The target was a multi-ubiquitin domain-containing protein from Pseudomonadota.

Target sequence: MNTSVHESKQQKHAVHIKIDEVQYVLPSNEATGAELRALVPVPGDRDLWLDVHGPKDDILIRPESNYDVKSGSDFYTAPSTINPGGM

Starting nanobody, numbered sequentially along the chain: EVQLVESGGGVVQPGGSLRLSCAASGFTFSIYGFYWYRQAAGIERELIASIDKDGETFYVDSVKGRFTISRDNSENTMYLQMNSLRAEDTGLYYCAALTAVLVDGIPVVLKYWGQGTLVTVSS

The two are predicted to dock like this:
């Protein structure tokens, strides 16, 4: 929807995240998994995960899915065959 | 004046093929990825294929084996080859591009959309 909303502001909902300890600013609090994966060099044998603090399992980021991303979200990559949370 | 311009849409019979193009201009930084989205009448826009700066591709199950995404980095152009088209492939096809600008060493990600190109698959 951001059809160059006429220059005034790039983003009203800037979101600050980390992926593998590298900081990024996103233009929106929604992103597809494919968009998130594109930000880092993710070899075909690695998955992208959202680190969910607390007792719940981390979330596997699927390329086709849309995610609600909040400032402070921490993502990481891990080998697909070794991740104990991988399904 | 960043622009994404889709082309190649049209009317085709089931089983036919189309090749969509998405030409990017006005970008001063590398494009992290190109994305094709499809919107059928009454349905939200859905991601169908993507290709990143390293050439890694993704396809949703409904188009795997029939559609092929590619990019020509020297021309900043992305393509979608659509084979074995079906009636349910009818819709408005949008390209999107993801890029970033460094602000104090931090990548600030930007997303741009094209205006869409119509594909109609009718018997």

All structures and outcomes here were computed, and none reflects a measured affinity.

## Candidate 1

Ser50Thr/Glu56Lys/Leu98Ile was predicted to be deleterious, so the starting nanobody remained the parent. In CDR3, Ile98 rested against target Glu35 as leucine had. In CDR2, position 50 still grazed target Ala34, while Lys56 gave up faint contacts with target Val42 and Gly44. Binder Tyr37 gained a hydrogen bond to target Thr32, but packing against target Tyr24 and Leu39 was reduced elsewhere.

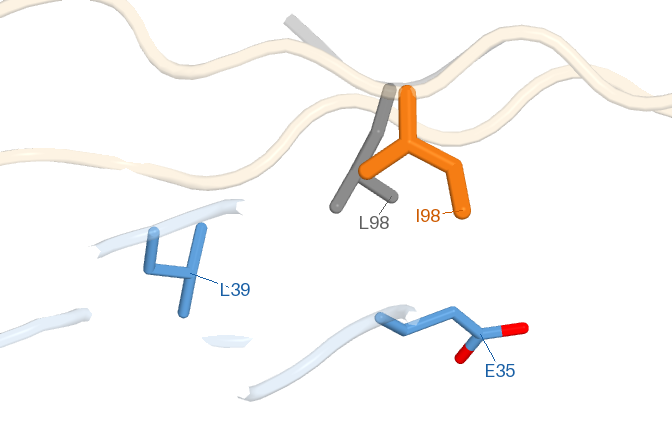
Leu98Ile beside target Glu35 and Leu39, with the old side chain gray, the new one orange and target residues blue. The close-ups each come from a single predicted structure, whose polar contacts are dashed; the description keeps to bonds found in a majority of the models.

## Candidate 2

The CDR1 pair Tyr32Asn/Tyr35Val was computed to be strongly unfavorable. The two tyrosines had covered a target helix at Ala34, Glu35, Ala38 and Leu39. Asn32 only brushed it and Val35 made no lasting contact, suggesting that shrinking both side chains left too much of the helix uncovered.

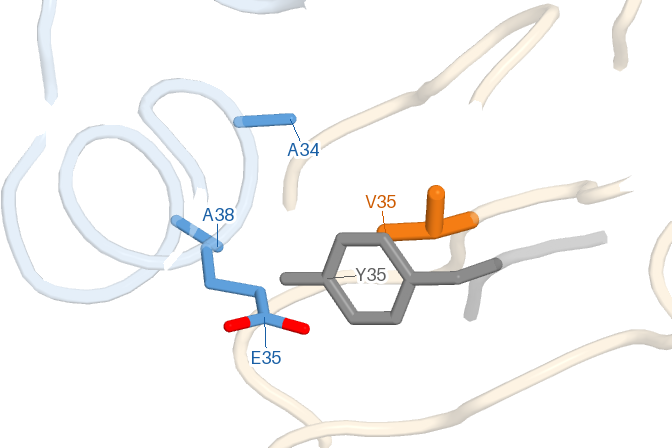
Tyr35Val beside target Ala34, Glu35 and Ala38.

## Candidate 3

Asp54Ile/Ile106Gln/Val109Ile was predicted to be highly deleterious. In the parent's CDR3, Ile106 and Val109 had lain along the target strand from Gln23 to Leu26, whereas Asp54 in CDR2 only skimmed target Pro41. The candidate could not be placed reliably on the target, leaving no new contacts to explain the loss.

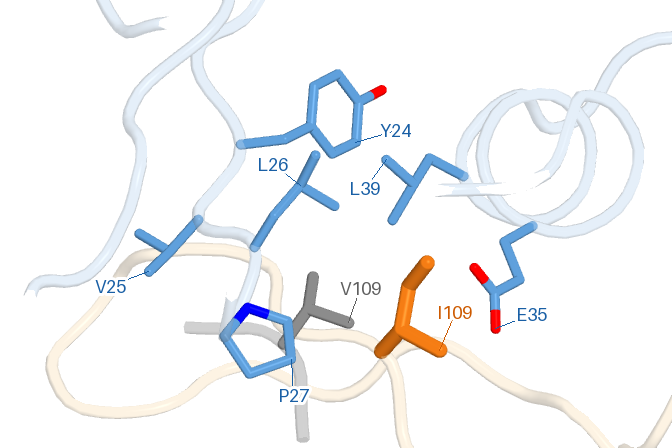
Val109Ile among target Tyr24, Val25, Leu26, Pro27 and Leu39.

## Candidate 4

For Val109Ala/Lys111Asp, both in CDR3, the computed effect was strongly unfavorable, and no dependable binding mode emerged. Alanine would fill less of the space against target Leu26 and Leu39, and aspartate would replace a salt bridge to target Glu35 with a like charge. Either could have contributed.

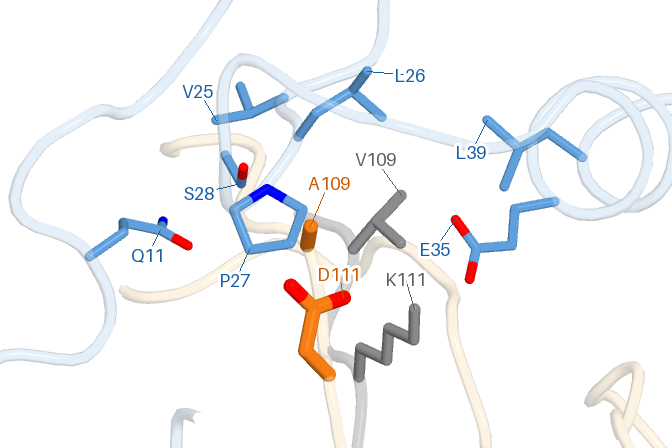
Val109Ala/Lys111Asp laid onto the parent's pose, near target Val25, Leu26, Pro27, Glu35 and Leu39.

## Candidate 5

Leu98Asn/Pro107Leu was predicted to be severely deleterious, with an uncertain placement on the target. In CDR3, Leu98 had leaned on target Glu35 and Pro107 on target Tyr24. A polar asparagine may have been a poor substitute for leucine's packing, but the two swaps were not tested separately.

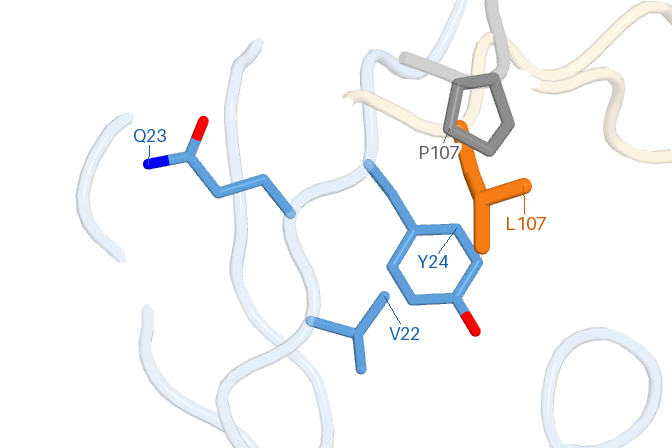
Pro107Leu beside target Val22, Gln23 and Tyr24.

## Candidate 6

Lys53Leu/Asp54Ile/Val109Glu was computed to be very unfavorable and gave no trustworthy complex. The two CDR2 residues had made only glancing contacts, while binder Val109 had nestled against target Val25, Leu26, Pro27 and Leu39. Burying a charge in that nonpolar patch would plausibly be costly.

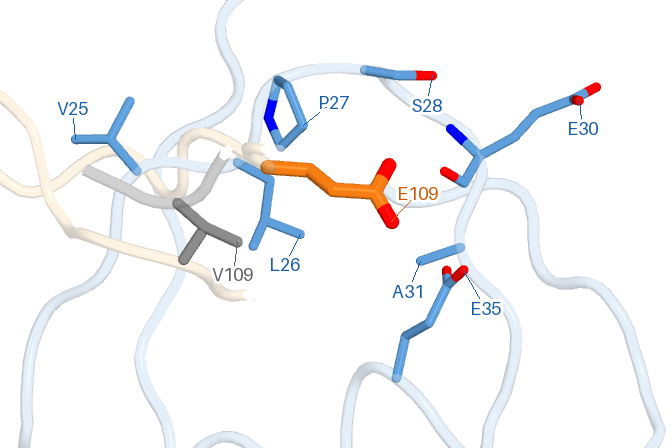
Val109Glu laid onto the parent's pose, near target Val25, Leu26, Pro27 and Glu35.

## Candidate 7

Tyr32Asn/Pro107Tyr was predicted to be beneficial and became the parent. Binder Tyr107 kept proline's contact with target Tyr24 and backbone hydrogen bond with Val25, adding packing on Val22 and a backbone bond with Gln23. Unlike proline, tyrosine has a backbone NH to donate, which probably extended the pairing with this strand.

In CDR1, Asn32 traded ring packing for a hydrogen bond to the backbone of target Ala38. Binder Leu98 also reached target Leu39 and Val109 reached target Tyr24, although Val108 left target Val25.

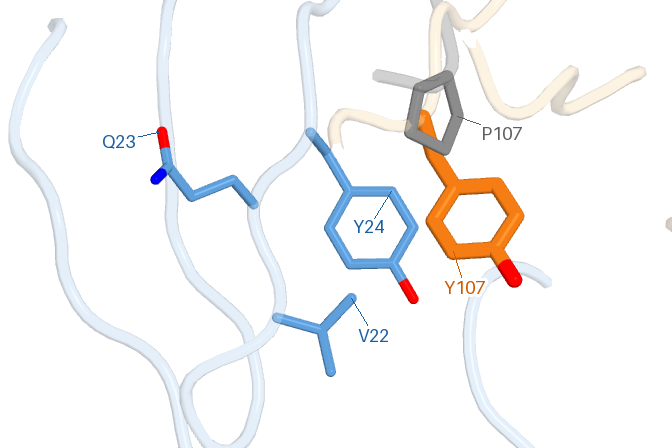
Pro107Tyr beside target Val22, Gln23 and Tyr24.

## Candidate 8

Gly33Ser/Tyr35Asn, in CDR1, was predicted to be neutral and was not kept. Ser33 came lightly against target Ala38, while Asn35 lost the tyrosine's packing on target Ala34 and Glu35. The contacts did not explain why that loss was tolerated.

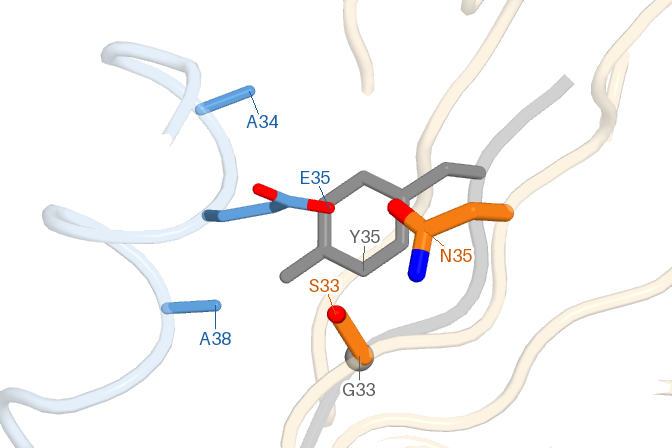
Gly33Ser/Tyr35Asn beside target Ala34, Glu35 and Ala38.

## Candidate 9

Tyr35Phe/Ile106Leu was computed to be favorable, and both swaps were carried forward. Phe35 retained target Ala34 and Glu35 and added Ala38, perhaps because a ring without a hydroxyl sat better against the alanine methyl groups. Leu106 stayed on target Gln23 and exchanged Tyr24 for Val25. The binder's framework Tyr37 gained a hydrogen bond to target Thr32.

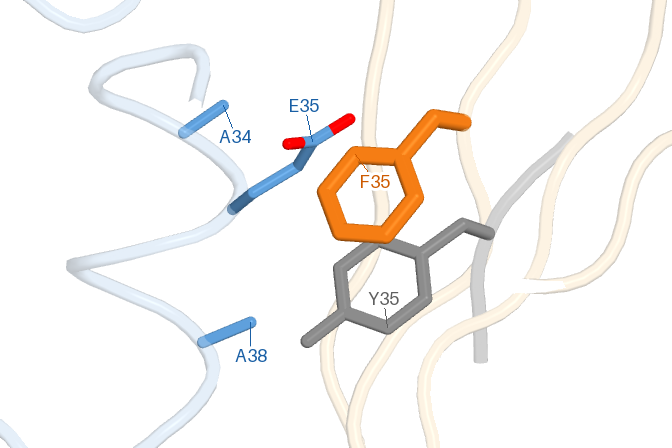
Tyr35Phe beside target Ala34, Glu35 and Ala38.

## Candidate 10

The prediction for Lys53Tyr/Leu98Arg was strongly deleterious, with no credible docking arrangement. Binder Lys53 had scarcely reached target Pro41, but Leu98 had sat against target Glu35 and Leu39. Despite the nearby glutamate, a long, charged arginine may not have fitted a site occupied by a compact nonpolar group.

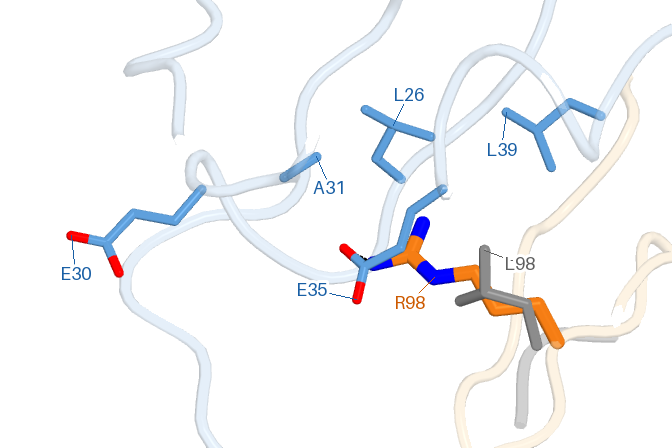
Leu98Arg among target Leu26, Glu30, Ala31, Glu35 and Leu39.

## Candidate 11

Asp52Thr/Phe58Ile, in CDR2, was predicted to be neutral, leaving the parent in place. Thr52 settled onto target Ala38, and Ile58 kept target Pro63 while exchanging Glu64 for Ala34. These and other gains may have been offset by losses, including the hydrogen bond from binder Asn32 to target Ala38.

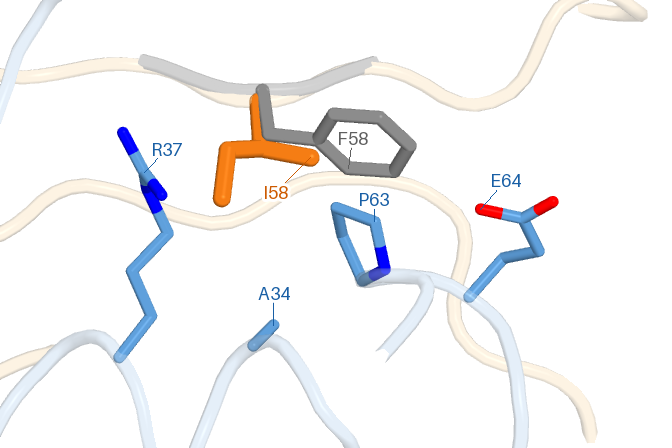
Phe58Ile among target Ala34, Arg37, Pro63 and Glu64.

## Candidate 12

Asp52Pro/Leu106Ile/Leu110Lys was computed to be favorable and supplied the next parent. In CDR2, Pro52 packed against target Ala38, which aspartate had only grazed, and Asp54 closed onto target Pro41. The restored Ile106 spanned target Gln23, Tyr24 and Val25, while position 110 remained in marginal contact with target Pro27. Closer packing on both helix and strand was a plausible source of the gain.

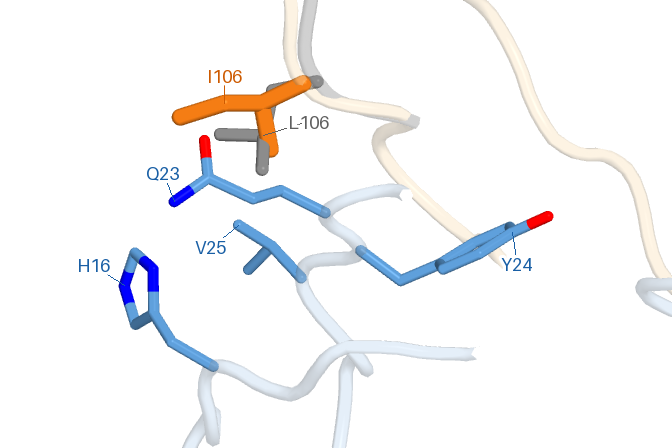
Leu106Ile beside target His16, Gln23, Tyr24 and Val25.

## Candidate 13

Phe35Asn/Pro52Phe was predicted to be deleterious. Phe52 spread across target Ala34, Arg37 and Ala38, but Asn35 hardly reached that helix. Binder Tyr37 also lost its bond to target Thr32, and Asp54 its packing on target Pro41. The new ring apparently could not make up for these losses.

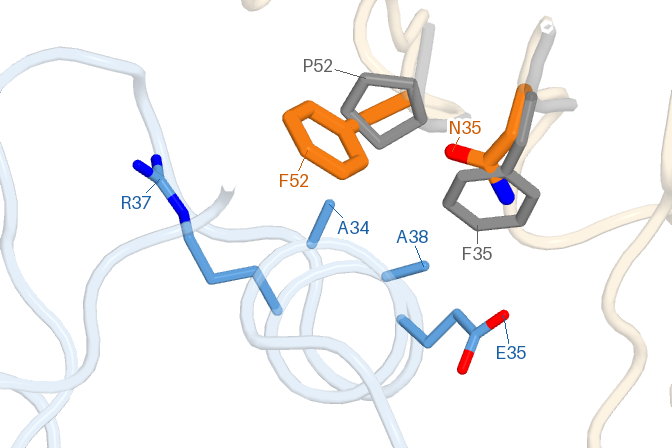
Phe35Asn/Pro52Phe beside target Ala34, Glu35, Arg37 and Ala38.

## Candidate 14

Restoring the CDR1 tyrosines with Asn32Tyr/Phe35Tyr was computed to be unfavorable. Asn32 had touched the helix only lightly in this parent, and Tyr32 found no stable contact. Binder positions 35 and 52 both lost their packing on target Ala38, consistent with a hydroxyl at 35 disturbing the fit. Packing on target Pro41 and Val25 also diminished.

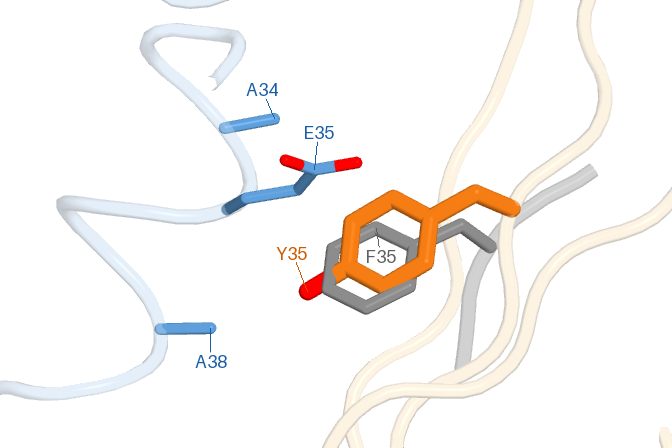
Phe35Tyr beside target Ala34, Glu35 and Ala38.

## Candidate 15

Asp54Tyr/Lys110Phe was predicted to be neutral and was set aside. Tyr54 met target Pro41 just as aspartate had, Phe110 had no consistent partner, and binder Ile106 slipped off target Val25. Neither added ring engaged a new target residue.

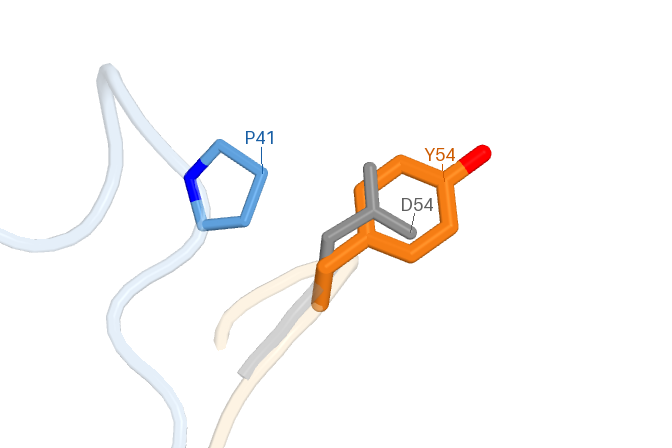
Asp54Tyr beside target Pro41.

## Candidate 16

With Phe58Asn/Lys111Asn, the predicted effect was neutral and the parent stood. Asn58 kept target Pro63 but lost Glu64, while Asn111 gave up the salt bridge to target Glu35. Binder Phe35 and Tyr37 also lost contacts. These losses did not account for the outcome, which suggested that the salt bridge was dispensable here.

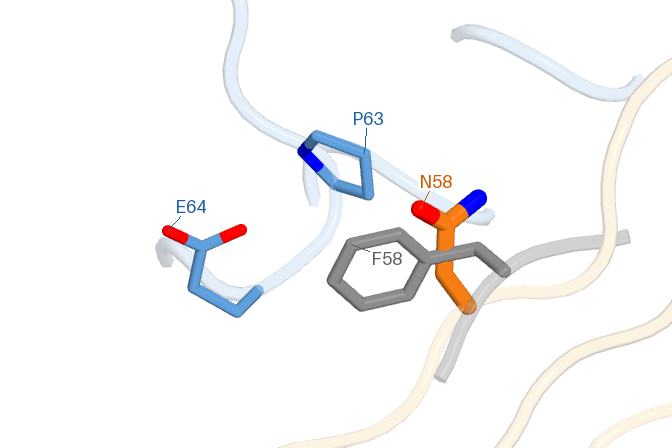
Phe58Asn beside target Pro63 and Glu64.

## What the predictions favored

Candidate 12 was the best design overall, predicted to be far more favorable than the start and modelled with a confident interface. It carried Tyr32Asn/Tyr35Phe/Asp52Pro/Pro107Tyr/Leu110Lys.

Final sequence: EVQLVESGGGVVQPGGSLRLSCAASGFTFSINGFFWYRQAAGIERELIASIPKDGETFYVDSVKGRFTISRDNSENTMYLQMNSLRAEDTGLYYCAALTAVLVDGIYVVKKYWGQGTLVTVSS

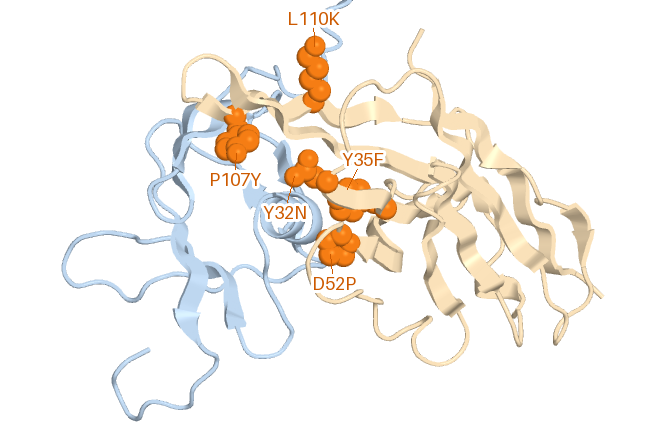
The final complex, with the target pale blue, the binder pale orange and side chains that differ from the start as orange spheres.

The predictions favored a CDR3 paired backbone to backbone with the target strand at Gln23 and Val25. Its preferred side chains were a branched nonpolar residue at 106, tyrosine at 107 and valine at 109. Against the target helix, they favored nonpolar packing from binder Phe35, Pro52 and Leu98, with hydrogen bonds from Tyr37 and the smaller asparagine at 32. Because swaps always came in groups, these individual preferences remained inferences.

Binder positions 54, 58, 110 and 111 each tolerated a quite different side chain in at least one candidate. The predictions argued against replacing Val109, putting a polar or charged residue at 98, or facing target Glu35 with an acid at 111, since every candidate with such a swap was computed to be strongly unfavorable.